# Substitutions in a minibinder against a bacterial short chain dehydrogenase

Target, a bacterial short chain dehydrogenase (possibly one domain of it): MRRHAFDGVVNNVALVRPQRLGEVVLDDLDDVLALNLHPAVQTVQALLPGMRARGWGRVVNISSLTILGMTQRTAYAAAKAALVSFARSWALELAGTGITVNAVAPGPTETALFRANNPPGSAGEKRYLASVPMGRFGKPHEIAATIELLLSDAAAFMTGQTLYVDGGASIGKLAF

Starting binder, 75 residues: MAEEELKEAARMMKQITGSSDIIARPVPVYKGRGVYHIPAEKDGRYFVLVKLLPERIPDMKVTVTDDSVTLEPID

Predicted starting complex, target first:
Amino acid sequence: MRRHAFDGVVNNVALVRPQRLGEVVLDDLDDVLALNLHPAVQTVQALLPGMRARGWGRVVNISSLTILGMTQRTAYAAAKAALVSFARSWALELAGTGITVNAVAPGPTETALFRANNPPGSAGEKRYLASVPMGRFGKPHEIAATIELLLSDAAAFMTGQTLYVDGGASIGKLAF
Amino acid sequence: MAEEELKEAARMMKQITGSSDIIARPVPVYKGRGVYHIPAEKDGRYFVLVKLLPERIPDMKVTVTDDSVTLEPID
């Protein structure tokens, strides 16, 4: 009946179609870009007039560690990097409005989908685990905790940022 | 896998906002694919999570408690 006037949005759309360079299908590239990016733009634009009028809003784009580079992820990594770029551009345009825009880049996380693709003991599990300095995968509630912070009043001075929640997987390539 | 992904998204929104009842409806976005808007409320503010599912499912009432997630079609 009445629509809710949403004060915040978490853009958490992820479609992966792995393809190696040399074998990228352009229709799949278009689909992956559209399905990952259009919903974020459509939703934020629809909510923006209300957030401006109330002088408060929170936008969180769920990106991915693959933005740092991953084989077979031409389309997906590009889409997820675009979501980071959106967060920066939108944060600048919305500075001074009370609306913040940030991104979260999770590392390997134990979702049902992740485990369907990487069962315990599988080669995939071993490859992902080797990339995580903390020696384990993240849990969904650990990603949600960062999103909760970014949606809160306490995060009012955080905008245009990308928070990596990844067990150290994005850093530490220098050995001593 | 669609129902499991919806349950996971609902658990995340409950953690973030504390809401326990959600109506999940698909919104068309591209070439017959749609996303699900998973709304929640916390402290007088309303939040929405936008999630793509691997396949279409019926409109769902999603109930999240501390120890369960229940899906009920709402045709």

The binder's third strand pairs with the target's backbone from Asp7 to Asn12. Its helix lies against target Thr111, Ala112 and the helical stretch from His141 to Glu148, while its first two strands meet another target helix around Asp31, Leu35 and Pro39. All structures and binding effects here are computed, not measured.

## p.Arg45Ile

Binder Arg45, on the third strand, rests against target Asp7 and Trp56 and forms a salt bridge with Asp153. For p.Arg45Ile, the model expects binding to fall sharply from the starting level. No reliable bound arrangement emerges. A short, uncharged isoleucine cannot replace the salt bridge, which probably contributes.

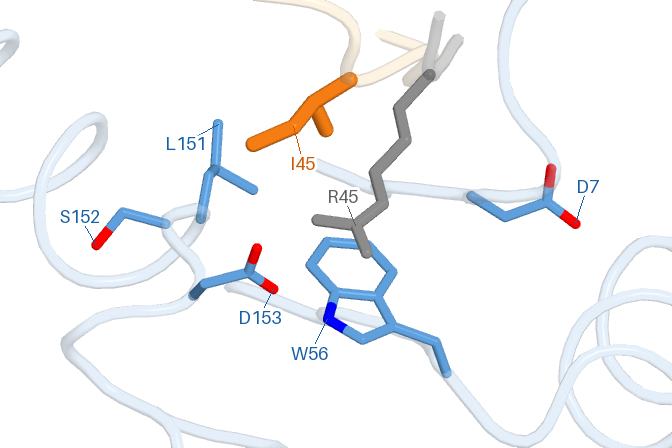
p.Arg45Ile, with the old side chain gray, the new one orange, and target residues including Asp7, Trp56 and Asp153 blue. Here and below, any dashes link polar atoms that lie close in one sampled model; the discussion ignores those that don't recur across predictions.

## p.Val35Thr/p.Phe47Leu

Binder Val35, on the second strand, touches target Pro39, and Phe47, on the third, sits against target Gly8, Trp56 and Leu151. Carrying both substitutions, the binder is predicted to attach far less firmly than the starting design. The model cannot place it with confidence. Either the added polarity or the lost ring could disrupt nonpolar packing.

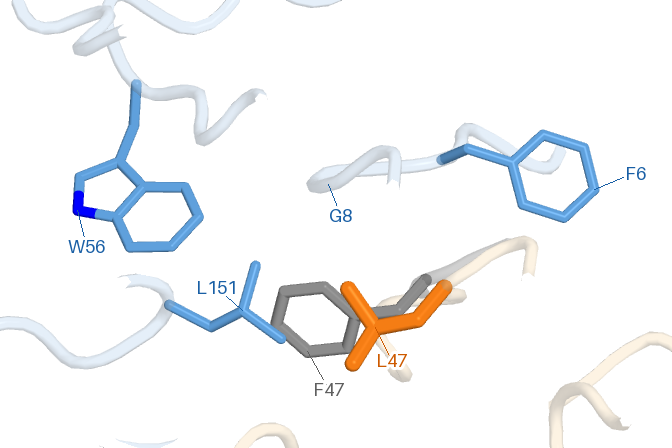
p.Phe47Leu beside target Phe6, Gly8, Trp56 and Leu151.

## p.Phe47Trp/p.Val50Lys

Along the strand from Phe47 and its contact with target Trp56, binder Val50 makes backbone hydrogen bonds with target Val10 and Asn12 and touches Thr43. Swap in tryptophan and lysine, and predicted binding ends up much weaker than at the start. The complex has no dependable geometry. The larger ring may not fit, or the lysine's charge may be poorly accommodated.

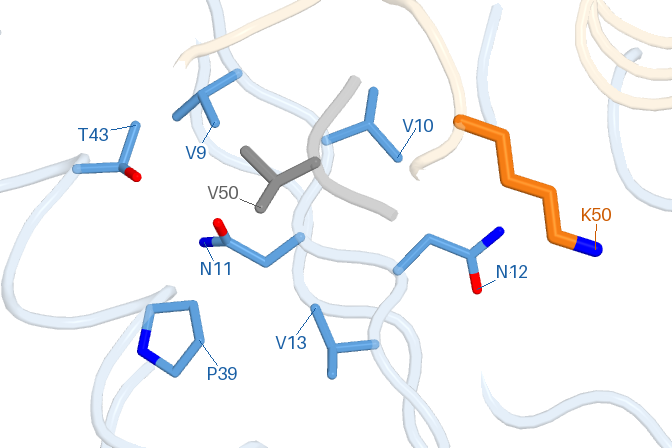
p.Val50Lys laid onto the earlier design's pose, near target Val10, Asn12 and Thr43.

## p.Arg33Gln/p.Leu49Ser

Binder Arg33, on the second strand, touches target Leu35 near the like charge of Arg17. Binder Leu49 lies against target Val10 and Asn12. The computed call for this pair is weakened binding relative to the starting design. Gln33 keeps the Leu35 contact and binder Leu52 gains target Leu15, but Ser49 only grazes its neighbours. Lost packing plausibly outweighs any relief of charge repulsion.

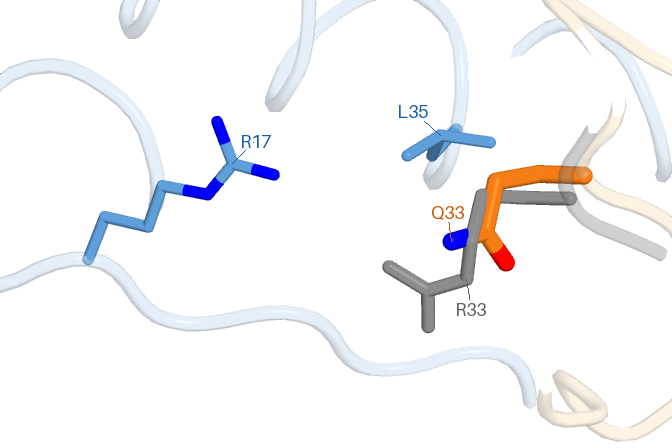
p.Arg33Gln with target Arg17 and Leu35.

## p.Glu5Val/p.Val48Asn

Glu5, on the binder's helix, just brushes target Leu113. Binder Val48 nestles against target Phe6 and Val9 and pairs through its backbone with Gly8 and Val10. With these substitutions present, modelled binding appears greatly diminished, so the starting design remains the best so far. No trustworthy pose results. A polar asparagine amid the paired strand is the likelier cause, though it is not tested alone.

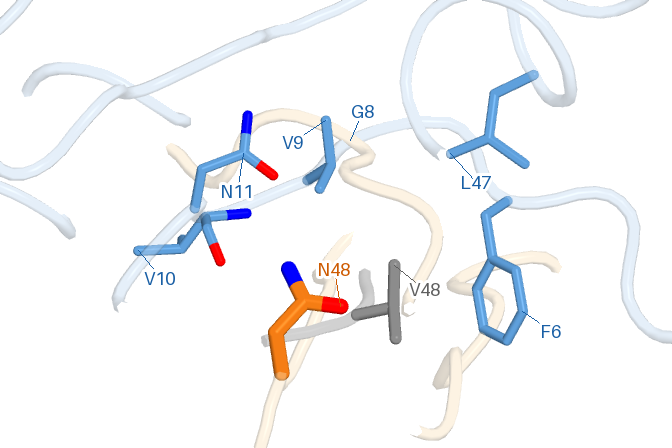
p.Val48Asn superimposed on the earlier design's pose, near target Phe6, Gly8, Val9 and Val10.

## p.Tyr46Arg/p.Arg56Gln

Binder Tyr46 touches target His4 and Phe6, and its backbone bonds to Asp7 and Gly8. Arg56, in a binder loop, has no lasting target contact. The pair is expected to improve binding, and both substitutions carry forward. Arg46 keeps those contacts except His4, while Gln56 stays off the interface. The contacts do not explain the gain, and neither substitution can be credited alone.

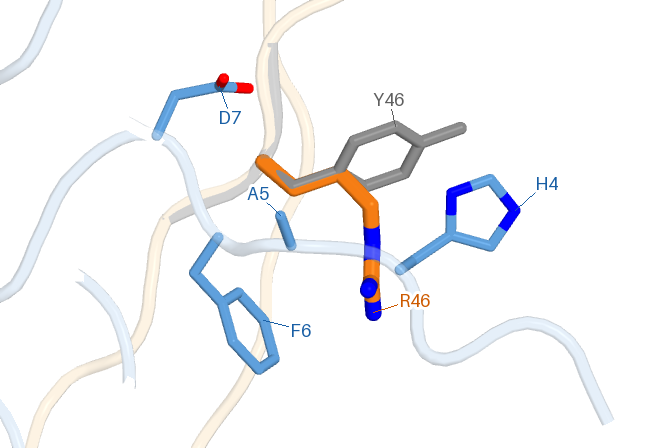
p.Tyr46Arg alongside target His4, Ala5, Phe6 and Asp7.

## p.Val50Ile

Binder Val50 pairs with target Val10 and Asn12 and leans on Thr43. For p.Val50Ile, the model expects binding roughly to hold, and valine stays. Isoleucine makes the same contacts, suggesting that another nonpolar, beta-branched residue suits this strand equally well.

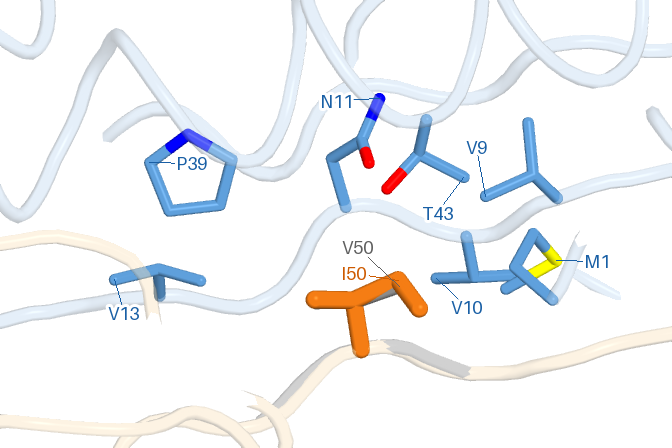
p.Val50Ile among target Val10, Val13, Pro39 and Thr43.

## p.Pro26Tyr

Binder Pro26 lies on the first strand, without steady target contact. Carrying p.Pro26Tyr, the binder is predicted to attach much more firmly than the best design so far, and the substitution is kept. Tyr26 does not engage the target either. Elsewhere, binder Leu52 gains target Leu15 and binder Val50 loses target Thr43. Proline lacks the backbone NH used in sheet hydrogen bonding, so replacing it may steady the binder's own fold.

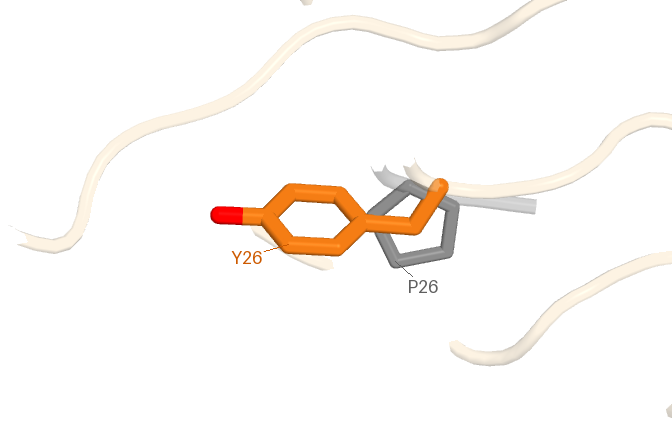
p.Pro26Tyr, with no target residue near enough to draw.

## p.Glu4Gln

Glu4, on the binder's helix, scarcely reaches target Ala112. Swap in glutamine, and predicted binding ends up much like that of the best design so far, which keeps Glu4. Gln4 settles against Ala112 and binder Val50 regains target Thr43, but these contacts seem to add little.

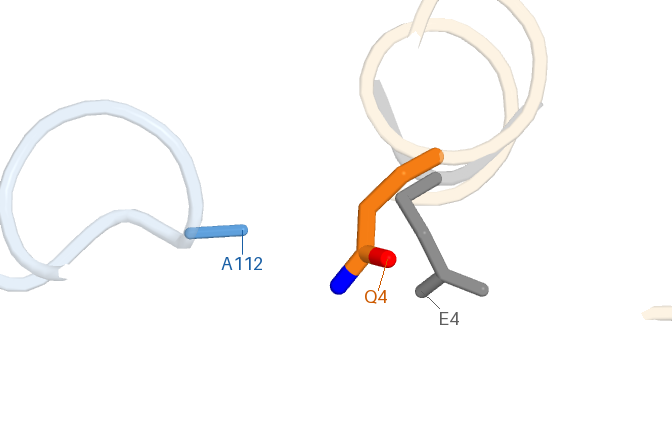
p.Glu4Gln next to target Ala112.

## p.Ala2Thr/p.Ile16Leu

On the binder's helix, Ala2 has no persistent target contact, while Ile16 lies against target Ile147 and Glu148. The computed call is greatly weakened binding relative to the best design so far, and the pair is dropped. Thr2 stays clear of the target, Leu16 keeps both contacts and adds target Ala144, and binder Val50 regains target Thr43. These contacts do not account for the loss.

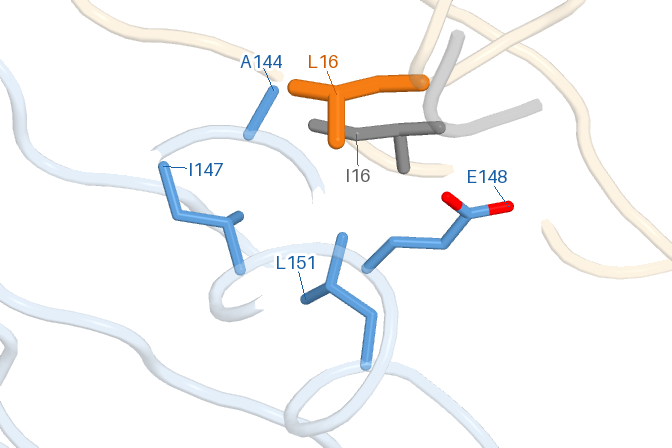
p.Ile16Leu facing target Ala144, Ile147, Glu148 and Leu151.

## p.Phe47Leu

Binder Phe47, seated against target Gly8, Trp56 and Leu151, now changes alone. In the presence of p.Phe47Leu, modelled binding appears diminished, so phenylalanine stays. Leu47 retains only Gly8. The ring probably provides the reach and flat surface needed to cover the nonpolar side chains of Trp56 and Leu151.

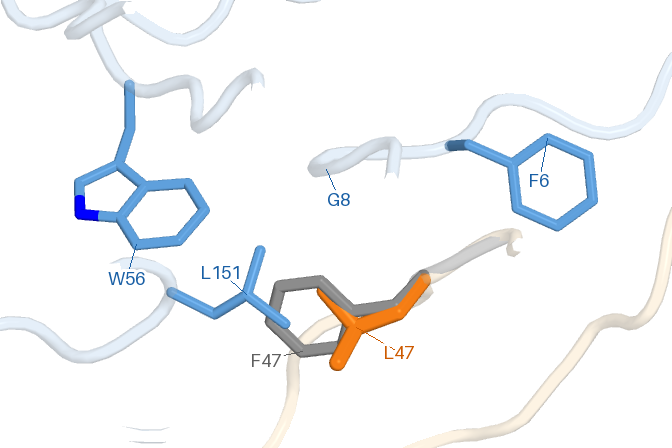
p.Phe47Leu with target Phe6, Gly8, Trp56 and Leu151.

## p.Glu5Ile

In the best design so far, binder Glu5 rests on target Leu113. p.Glu5Ile is expected to leave binding about as it is, and is not adopted. Ile5 makes no consistent target contact, and binder Met12 loses target Ile147. Both contacts therefore look dispensable.

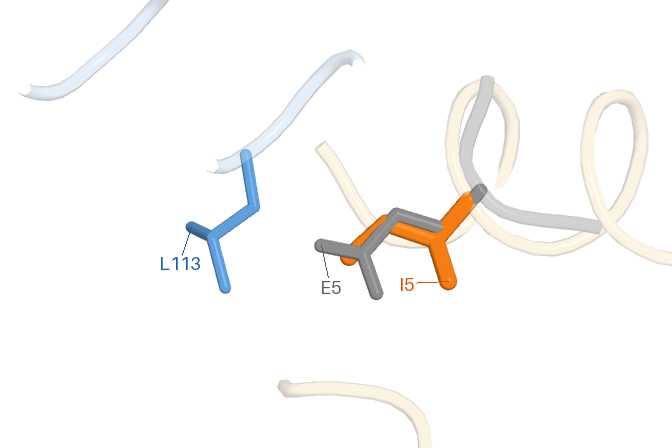
p.Glu5Ile near target Leu113.

## p.Ala2Thr/p.Pro39Ser

Binder Ala2 is off the interface, and binder Pro39, on the second strand, touches target Phe6. For this pair, the model expects binding to rise, and both substitutions carry forward.

Ser39 still touches Phe6, and Thr2 has no steady partner. Binder Val50 adds a backbone hydrogen bond to target Val13, and binder Glu4 meets target Ala112. Binder Met12 loses target Ile147, and binder Lys42 loses its salt bridge to target Glu148. Removing another strand proline may regularize the sheet, though that substitution is not isolated. Since Thr2 is tolerated here, Leu16 becomes the likelier cause of the earlier loss.

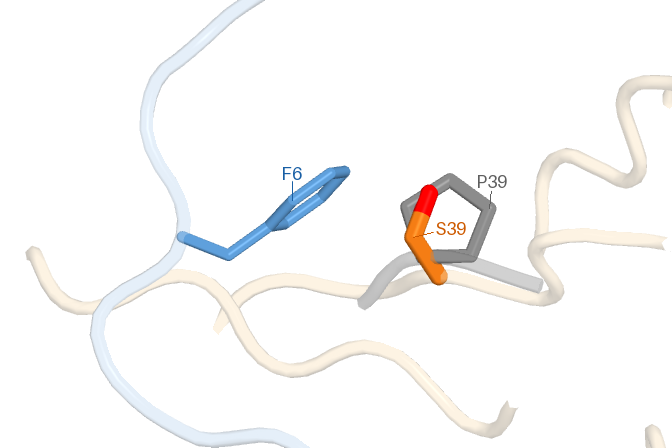
p.Pro39Ser beside target Phe6.

## p.Arg45Met/p.Phe47Asn

Binder Arg45 and Phe47 both touch target Trp56, with the arginine also bridging to Asp153 and the ring reaching Leu151. Carrying these substitutions, the binder is predicted to attach far less firmly than the best design so far, and neither is kept. Its placement becomes uncertain, probably because charge pairing and aromatic packing disappear from the same patch.

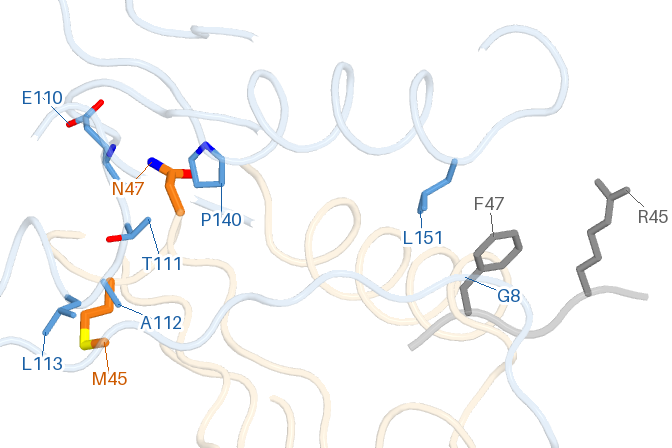
p.Arg45Met/p.Phe47Asn laid onto the earlier design's pose, with target residues including Gly8, Thr111, Ala112 and Leu151.

## p.Arg45Asn/p.Arg46Tyr

Binder Arg45 engages target Asp7, Trp56 and Asp153, while Arg46 touches target Phe6 and bonds through its backbone to Asp7 and Gly8. Swap in asparagine and the original tyrosine, and the mutant ends up a weaker predicted binder, so both arginines stay. Asn45 retains only Asp7, and binder Glu4 loses target Ala112. Tyr46 preserves its position's contacts and adds target Arg2. Losing Trp56 and the salt bridge is a plausible cause, but the reversion may also contribute.

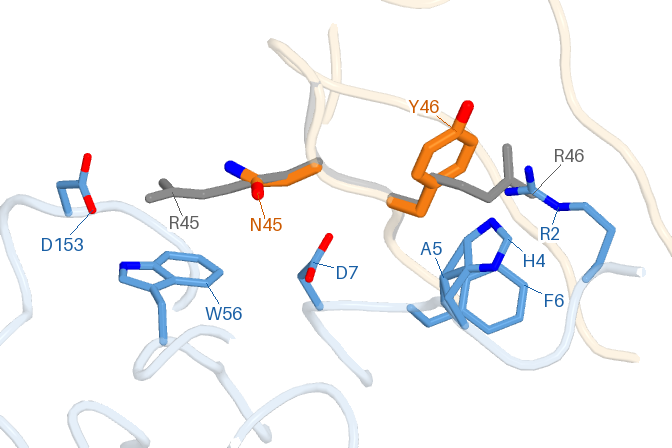
p.Arg45Asn/p.Arg46Tyr with target Arg2, Phe6, Asp7, Trp56 and Asp153.

## p.Arg33Leu

Binder Arg33 touches target Leu35, close to the positively charged Arg17. p.Arg33Leu is expected to leave binding essentially unchanged, and arginine stays. Leu33 keeps the Leu35 contact without the charge, suggesting that the repulsion costs little.

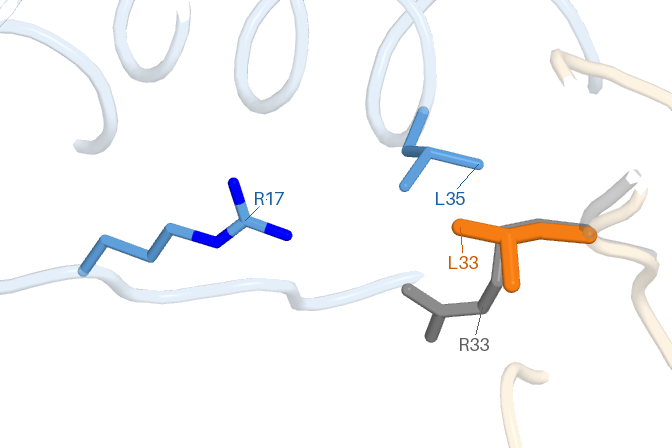
p.Arg33Leu beside target Arg17 and Leu35.

## The final design and what the target wants

The best design overall carries p.Ala2Thr/p.Pro26Tyr/p.Pro39Ser/p.Tyr46Arg/p.Arg56Gln. It is predicted to bind far better than the starting design, with a confidently modelled interface.

Final sequence: MTEEELKEAARMMKQITGSSDIIARYVPVYKGRGVYHISAEKDGRRFVLVKLLPEQIPDMKVTVTDDSVTLEPID

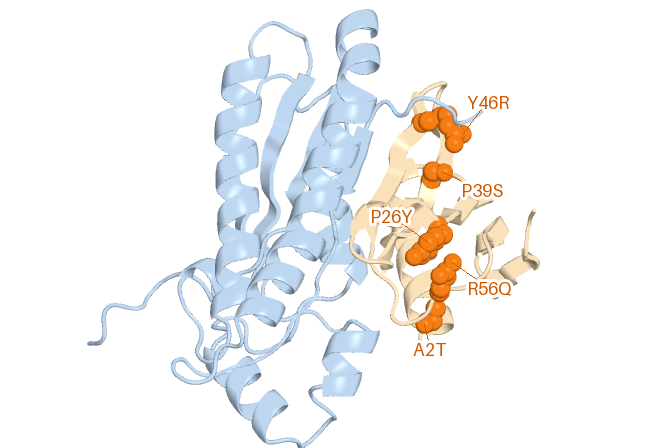
The whole final complex, with the target pale blue, the binder pale orange and side chains that differ from the start as orange spheres.

The predictions favor a binder strand, positions 45 to 50, paired with the target's backbone from Asp7 to Val13. They prefer arginine at 45, facing target Asp153 and Trp56, and phenylalanine at 47, covering target Trp56 and Leu151. Nonpolar residues appear to suit binder positions 48 to 50, with valine or isoleucine at 50. Every mutant with a polar or charged residue there is predicted to be weaker, although each carries a second substitution.

Around this strand, the predictions tentatively favor arginine at binder position 46 and isoleucine at 16, while positions 4, 5 and 33 tolerate some change. They also favor keeping proline out of the binder's strands, most clearly at 26, even though that position has no steady contact with the target.